Designing an antibody Fv against an HTH araC/xylS-type domain

The target is an HTH araC/xylS-type domain-containing protein from a termite gut metagenome.

Target sequence (residues cited without a prefix): MTLVETLFDERFYDTLPEKDSLKASIQHIDNYLVNKLSYIFQPDRRIICAIDLIRQTKGILPLTAVAEQACLCQRHFERIFKFAVGISPKAFSKITKFNYTRYYLKTHPNESLYSAAVDCGYYDHTHLIKDFKTLAGDVPANFRY

Starting Fv (heavy chain H: and light chain L:, each numbered sequentially): VH: QVQLVQSGAEVKKPGSSVKVSCKASGYTLAYDFIHWVRQAPGQGLEWMGWIDVPDGTTQYNEKFKGRVTITADKSTSTAYMELSSLRSEDTAVYYCARGLRALAYWGQGTTVTVSS VL: DIQMTQSPSSLSASVGDRVTITCKASQNIYDMLAWYQQKPGKAPKSLISSASTLRSGVPSRFSGSGSGTDFTLTISSLQPEDFATYFCQQAVWPPHTFGQGTKVEIK

Co-folded model of the target and the binder:
């Protein structure tokens, strides 16, 4: 789900040898998080708040704003987040935006790709296309059939 | 093609409530943020709140102190804003608007007049 | 709440003039600023998102710039249809406040 974009953003080739597919990689991340939480007593509430904030804003909120809201400096935020979640905040944010956007495209089939890209928080439709090719291996138009 | 169509004008007495509807036309109201914005006569725009339609999460401007309730019905592609305990200063045009970063699409507005 | 202050509150201009409207946020809003145009009796129309991204169908004479706390909307050559009220809005933290508006009138 939201973790798909993370694996592609973290140099897809570097993580692929350990995982067979995107869905398998997402399940691995989910299993890692569950095992991590059951092994430790309490997840850091600041990281829980950051996850919720990234999800609520569909990945469009600047990560510096997320770190500030969590009362963490950027370097510490990135380290703690990656340790707890298994992926960087940037990668998590990108997956979150991608998931929102692919469902948005399905429910707004008559909106131009330029307008949809901007409405979903991409700089333009070129950046939207790049993320879809990187994360899904396909072009945005195929998500509107 | 894509339109937000709002319910008609209302005249209300102080202390009552108003519920304005906002129906999506030309698409299904699903992966959207619906905002409510009002504009008193001769005044600027005032953000009232929003609903994240996928999960039903809402946020409100604290100015309204819980008098505003925003809901959505995915099956009818309609969002609603209810403002309770109406006062004369609540006389305004009420807009629904759709967008994540910017309010890209706006309804035509619903005039609510609060008078004795 | 983040306060959004527009300058000027109103201005008079002639067709062909270059018009500049500023918007100042009380705290950092990054690039998360939108500009709207509103004509009397009509709903606002989105012009610019993310400080500088022109919305589809908006004439290229409109441009936006800025980041952080200081933002500018520019109309390079004012046309008759541009006489309207313009609003900025921040989209970082609720409430997503608007500026008070700038009315652009015929001189």
């Amino acid at each position: 789900m939201t973790l798909v974009e993370t694996l592609f953003d973290e140099r897809f080739y570097d993580t692929l040898p350990e995982k067979d597919s995107l869905k398998a990689s997402i399940q691995h991340i989910d299993n890692y998080l569950v095992n991590k939480l059951s092994y430790i007593f309490q997840p850091d509430r600041r990281i829980i708040c950051a996850i919720d904030l990234i999800r609520q804003t569909k990945g469009i909120l600047p990560l510096t704003a997320v770190a500030e809201q969590a009362c963490l400096c950027q370097r510490h935020f990135e380290r703690i987040f990656k340790f707890a979640v298994g992926i960087s905040p940037k990668a998590f944010s990108k997956i979150t935006k991608f998931n929102y956007t692919r469902y948005y495209l399905k429910t707004h089939p008559n909106e131009s790709l330029y307008s949809a890209a901007v409405d979903c928080g991409y700089y333009d439709h070129t950046h939207l296309i790049k993320d879809f090719k990187t994360l899904a291996g396909d072009v945005p138009a195929n998500f509107r059939y | 093609q894509v339109q937000l169509v709002q319910s008609g004008a209302e005249v209300k007495k102080p202390g009552s409530s108003v519920k304005v509807s906002c129906k999506a036309s030309g698409y299904t109201l699903a992966y959207d943020f619906i905002h409510w914005v009002r504009q008193a006569p001769g005044q600027g725009l005032e953000w009232m709140g929003w609903i994240d339609v996928p999960d039903g999460t809402t946020q409100y401007n604290e100015k309204f102190k819980g008098r505003v309730t925003i809901t959505a019905d995915k099956s009818t592609s309609t969002a609603y804003m209810e403002l309770s305990s109406l006062r004369s200063e609540d006389t305004a045009v009420y807009y629904c608007a759709r967008g994540l970063r910017a309010l890209a699409y706006w309804g035509q507005g619903t005039t609510v007049t609060v008078s004795s | 709440d983040i306060q959004m202050t527009q300058s000027p509150s109103s201005l008079s201009a002639s067709v062909g003039d270059r018009v500049t409207i500023t918007c100042k946020a009380s705290q950092n809003i990054y690039d998360m600023l939108a500009w709207y145009q509103q004509k009397p009796g009509k709903a606002p129309k989105s012009l610019i998102s993310s400080a500088s991204t022109l919305r589809s169908g908006v004439p290229s004479r409109f441009s936006g710039s800025g980041s952080g706390t200081d933002f500018t909307l520019t109309i390079s050559s004012l046309q008759p249809e541009d006489f309207a009220t313009y609003f900025c809005q921040q989209a970082v933290w609720p409430p997503h406040t608007f500026g008070q508006g700038t009315k652009v009138e015929i001189k």

All structures and binding effects here are computed, and none has been tested experimentally.

1. Q: Would M to I at position L:32, with S to Y at L:56, disrupt predicted binding?

A: Yes, it weakens. In CDR-L1, flexible L:M32 touches the target's I60, L61 and P62, whereas the shorter, branched isoleucine reaches only P62. In CDR-L2, L:S56 rests against Y114, but tyrosine merely grazes S115. H:Y105 also stops packing against E111. These losses probably add up, and the starting design remains the incumbent, the best so far.

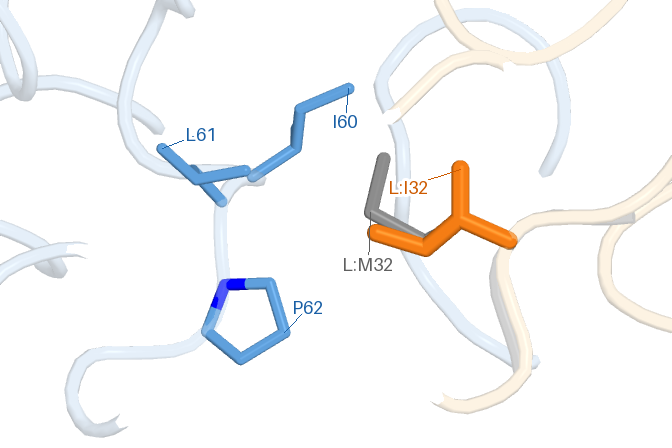
M to I at L:32 beside I60, L61 and P62, with the old side chain gray, the new one orange and target residues blue. Dashes in these pictures mark polar contacts in a single prediction; the text counts only contacts that most of the models share.

2. Q: Are L to I at H:100 and T to W at L:53 predicted to help, hinder or do neither?

A: They hinder greatly. H:L100 in CDR-H3 nestles among K58, I60, Y100 and C120, while L:T53 in CDR-L2 touches V118. The variant cannot be placed reliably, so its contacts are unknown. Isoleucine's earlier branch or tryptophan's bulk may fit poorly.

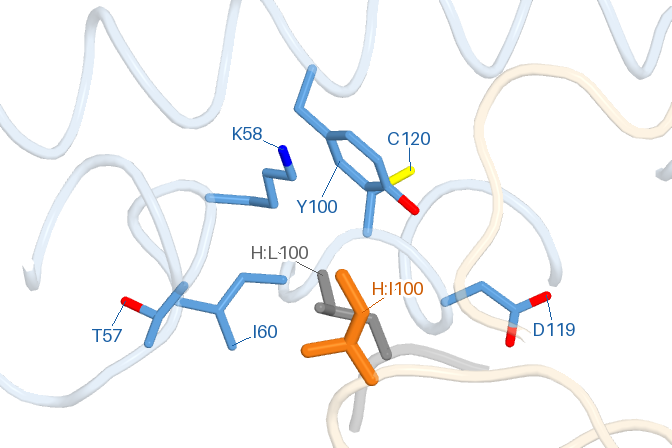
L to I at H:100, with K58, I60, Y100 and C120.

3. Q: In which direction do D to E at H:52 and Y to P at L:30 push predicted binding?

A: Sharply downward. H:D52 in CDR-H2 forms a salt bridge with K58. L:Y30 in CDR-L1 lies against P62 and A65 and hydrogen-bonds to E68. No dependable complex emerges. Glutamate preserves the charge, but proline removes both aromatic ring and hydroxyl and constrains the backbone, making it the likelier culprit.

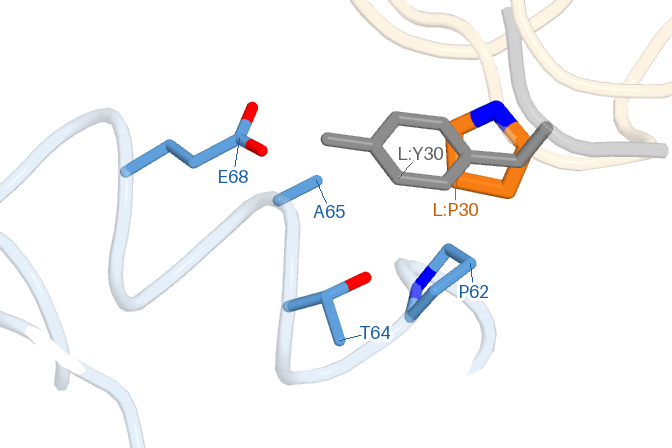
Y to P at L:30, with P62, A65 and E68.

4. Q: With F to L at H:33 and V to R at L:92, does the variant gain or lose predicted affinity?

A: It loses affinity. H:F33 in CDR-H1 contacts K58 and Y100, but leucine keeps only K58. Hydrogen bonds from H:Y31 to Y100 and H:R98 to Y104 disappear, as does L:W93's contact with L61. In CDR-L3, arginine trades valine's faint touch on L61 for a salt bridge with E68, apparently too little compensation.

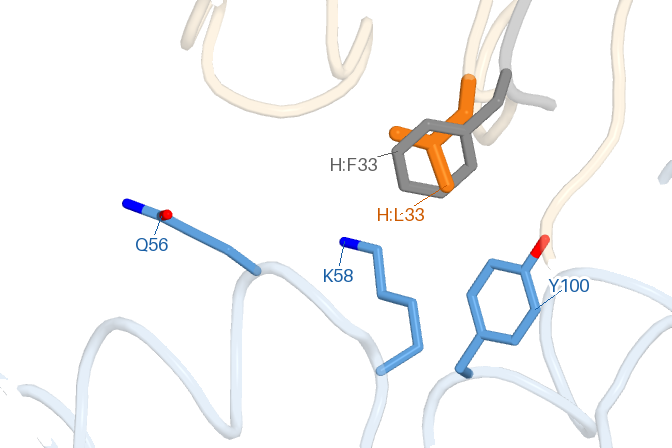
F to L at H:33, with Q56, K58 and Y100.

5. Q: Is the variant with D to S at H:52 and T to I at L:53 predicted to outperform the incumbent?

A: Yes, and it becomes the incumbent, carrying both substitutions forward. Isoleucine keeps threonine's contact with V118 and adds Y123, plausibly because a larger nonpolar side chain suits this hydrophobic patch. Serine makes no lasting contact, but nearby H:D55 takes over the salt bridge to K58. Neither substitution can be credited alone.

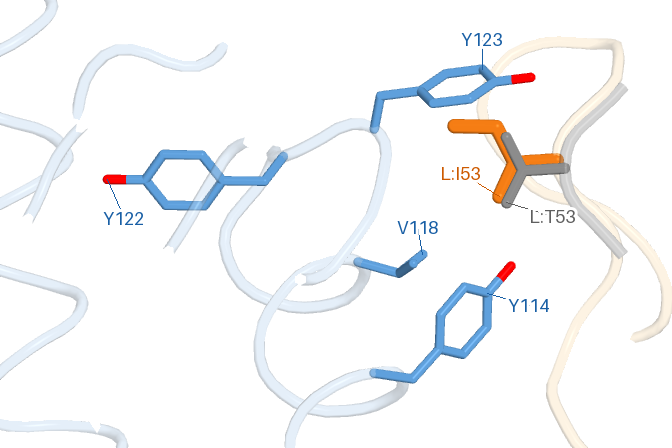
T to I at L:53, with Y114, V118 and Y123.

6. Q: Would F to Y at H:33, with S to W at L:49, disrupt predicted binding?

A: Yes, severely, and the binding arrangement becomes uncertain. Tyrosine adds a hydroxyl to a ring that sits against K58 and Y100. Framework residue L:S49 only brushes V118, yet that need not mean there is room for tryptophan. Either could crowd the interface.

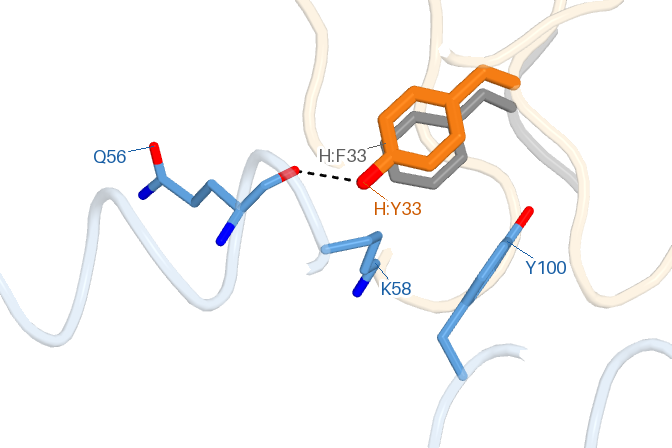
F to Y at H:33, with Q56, K58 and Y100.

7. Q: What is the predicted verdict on S to G at H:52 and I to R at L:53: help, hindrance or neither?

A: A major hindrance, leaving no trustworthy model of the complex. H:S52 has no stable contact to lose, though glycine could loosen its loop. Arginine brings a charge to the spot where isoleucine meets V118 and Y123, which is probably a poor match.

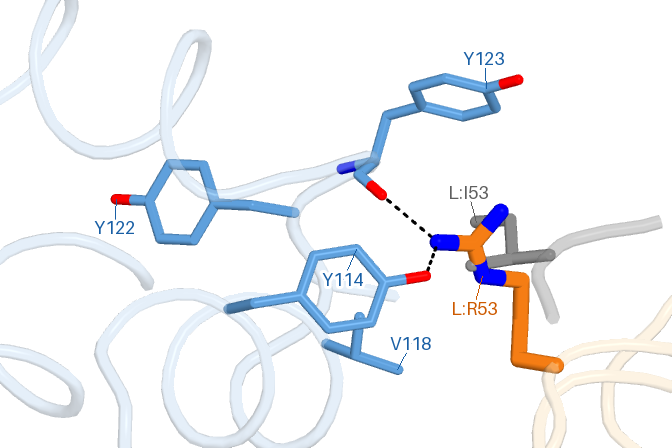
I to R at L:53, with V118 and Y123.

8. Q: Which way do D to S at H:55 and A to G at H:104 move predicted binding?

A: Downward. Neutral serine gives up the salt bridge to K58, and glycine in CDR-H3 loses alanine's marginal contact with D119. The missing charge pair seems the larger cost, although added loop flexibility could contribute.

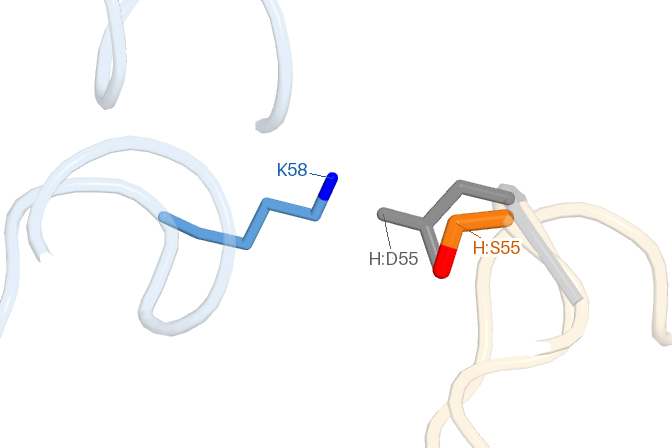
D to S at H:55, with K58.

9. Q: Does the variant with A to V at H:104 and S to A at L:56 gain or lose predicted affinity?

A: It loses a great deal. Valine, like the alanine it replaces, only skims D119. L:A56 gives up serine's contact with Y114 and just brushes S115, while H:Y105 loses its hydrogen bond and packing with E111. The Y114 contact also vanishes in variant 1, suggesting serine suits this spot, but the contacts do not fully explain so large a drop.

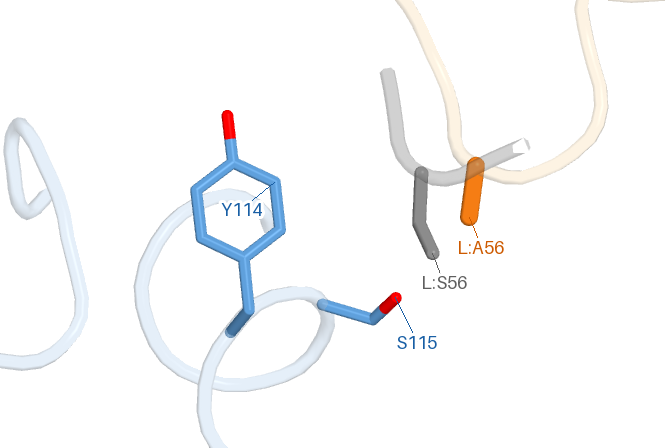
S to A at L:56, with Y114 and S115.

10. Q: Is it fair to expect Y to G at H:27, with S to F at L:49, to outperform the incumbent?

A: No, it falls far short, and its placement is unresolved. Glycine removes the CDR-H1 ring that leans on H108. Phenylalanine, like tryptophan in variant 6, puts bulk where serine sits near V118, so crowding is again plausible but unproven.

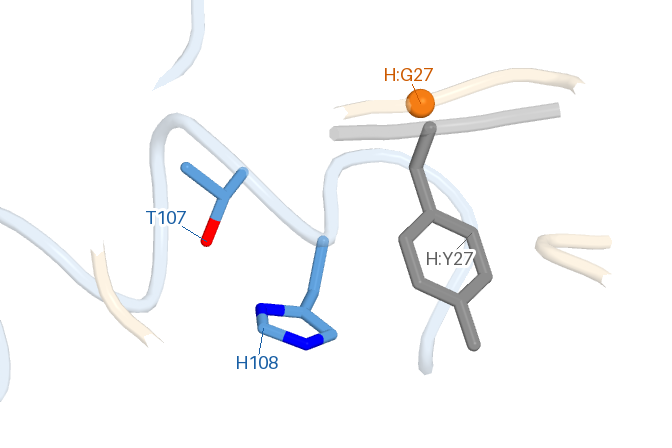
Y to G at H:27, with T107 and H108.

11. Q: Would T to S at H:28, with Y to T at H:105, disrupt predicted binding?

A: No, binding looks about the same, and the incumbent stays. In CDR-H1, serine touches T107 just as threonine does. At the end of CDR-H3, H:T105 loses tyrosine's packing and hydrogen bond with E111. Meanwhile H:R98 exchanges its hydrogen bond to H108 for a salt bridge with D119, perhaps offsetting the loss.

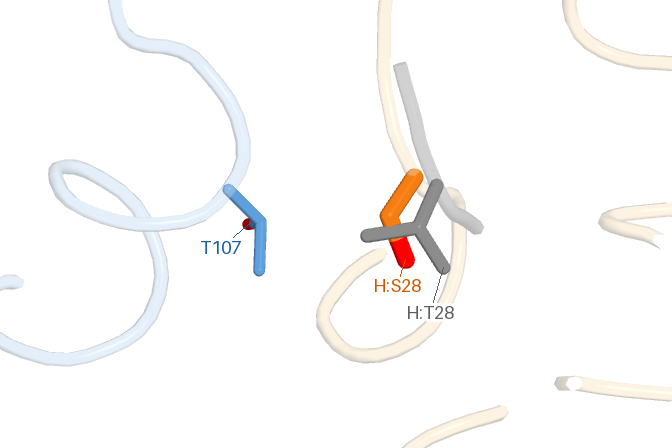
T to S at H:28, with T107.

12. Q: Should we expect Y to N at L:30 and V to E at L:92 to help, hinder or do neither?

A: They hinder badly, and no convincing pose is found. Asparagine is probably too small to replace tyrosine's coverage of P62, T64 and A65 and its hydrogen bond to E68. Where valine grazes L61, glutamate may be repelled by E68, which arginine reaches from the same position in variant 4.

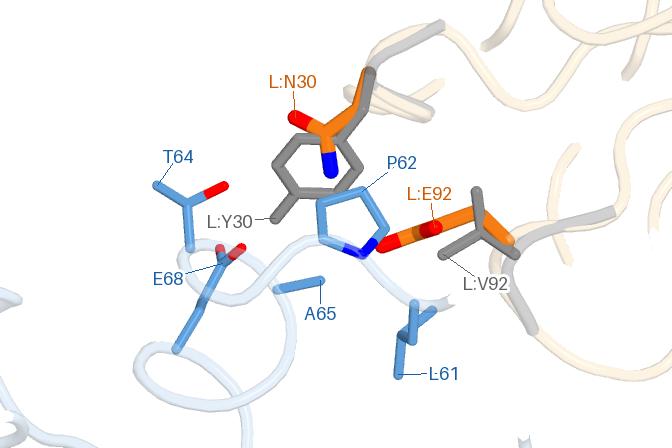
Y to N at L:30 and V to E at L:92, laid onto the earlier design's pose, with L61, P62, A65 and E68.

13. Q: In which direction do F to Y at H:33 and I to T at L:53 push predicted binding?

A: Steeply downward, with no reliable docking arrangement. Reverting to threonine probably forfeits Y123, but the starting design tolerates that residue. Suspicion therefore falls on H:Y33, shared with variant 6, whose hydroxyl may not fit beside K58 and Y100.

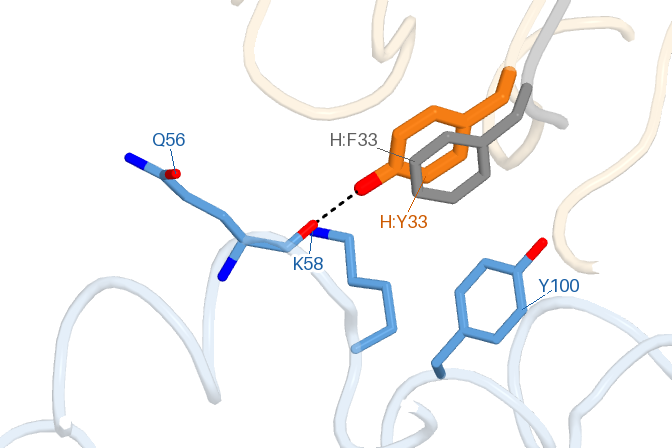
F to Y at H:33, with Q56, K58 and Y100.

14. Q: With T to S at H:28 and V to L at L:92, does the variant gain or lose predicted affinity?

A: It gains affinity and becomes the incumbent. H:S28 still touches T107 and adds a hydrogen bond between their backbones. Leucine extends valine's light contact with L61 to P62 and A65, and L:Y30 gains a hydrogen bond to A65's backbone. Against this, H:R101 and H:Y105 lose hydrogen bonds to G121 and E111, and L:M32 loses L61. Variant 11 has the same serine without an overall gain, hinting that leucine matters, though its different partner substitution leaves this open.

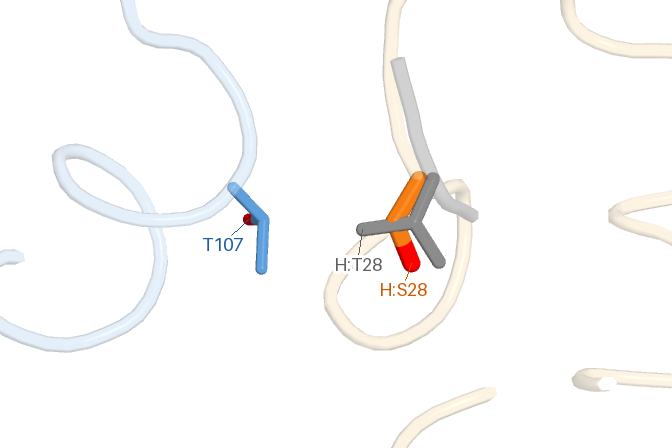
T to S at H:28, with T107.

The best design overall is variant 14, combining H:S28, H:S52, L:I53 and L:L92. It is predicted to bind far better than the start, with a confidently modelled interface.

Final sequence: VH: QVQLVQSGAEVKKPGSSVKVSCKASGYSLAYDFIHWVRQAPGQGLEWMGWISVPDGTTQYNEKFKGRVTITADKSTSTAYMELSSLRSEDTAVYYCARGLRALAYWGQGTTVTVSS VL: DIQMTQSPSSLSASVGDRVTITCKASQNIYDMLAWYQQKPGKAPKSLISSASILRSGVPSRFSGSGSGTDFTLTISSLQPEDFATYFCQQALWPPHTFGQGTKVEIK

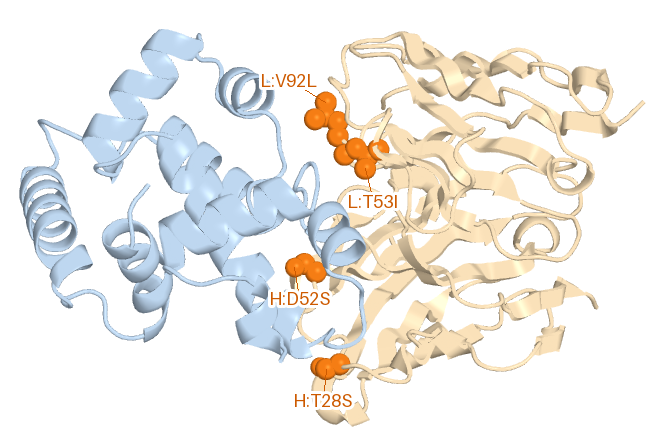
The final complex, with the target pale blue, the binder pale orange and side chains that differ from the start as orange spheres.

So what does this target want? The predictions favor aromatic side chains against its helical and loop surfaces: H:Y31 and H:F33 on Y100, H:Y27 on H108, L:Y30 on P62, T64 and A65, and L:W93 on L53, L61, A65 and Q69. They favor medium-sized nonpolar residues at H:100 against K58 and I60, at L:32 against P62, at L:53 against V118 and Y123, and at L:92 near L61. Complementary charges pair H:D55 with K58, H:R98 with E111 and L:R55 with D119, while small H:S28 accommodates a backbone hydrogen bond to T107. H:Y105 appears more dispensable.

Since substitutions come in pairs, the warnings are tentative. The predictions discourage replacing H:F33, L:Y30, H:Y27 or L:S56, leaving K58 without an acidic partner, placing aromatic bulk at L:49, putting tryptophan or arginine at L:53, and introducing charge at L:92.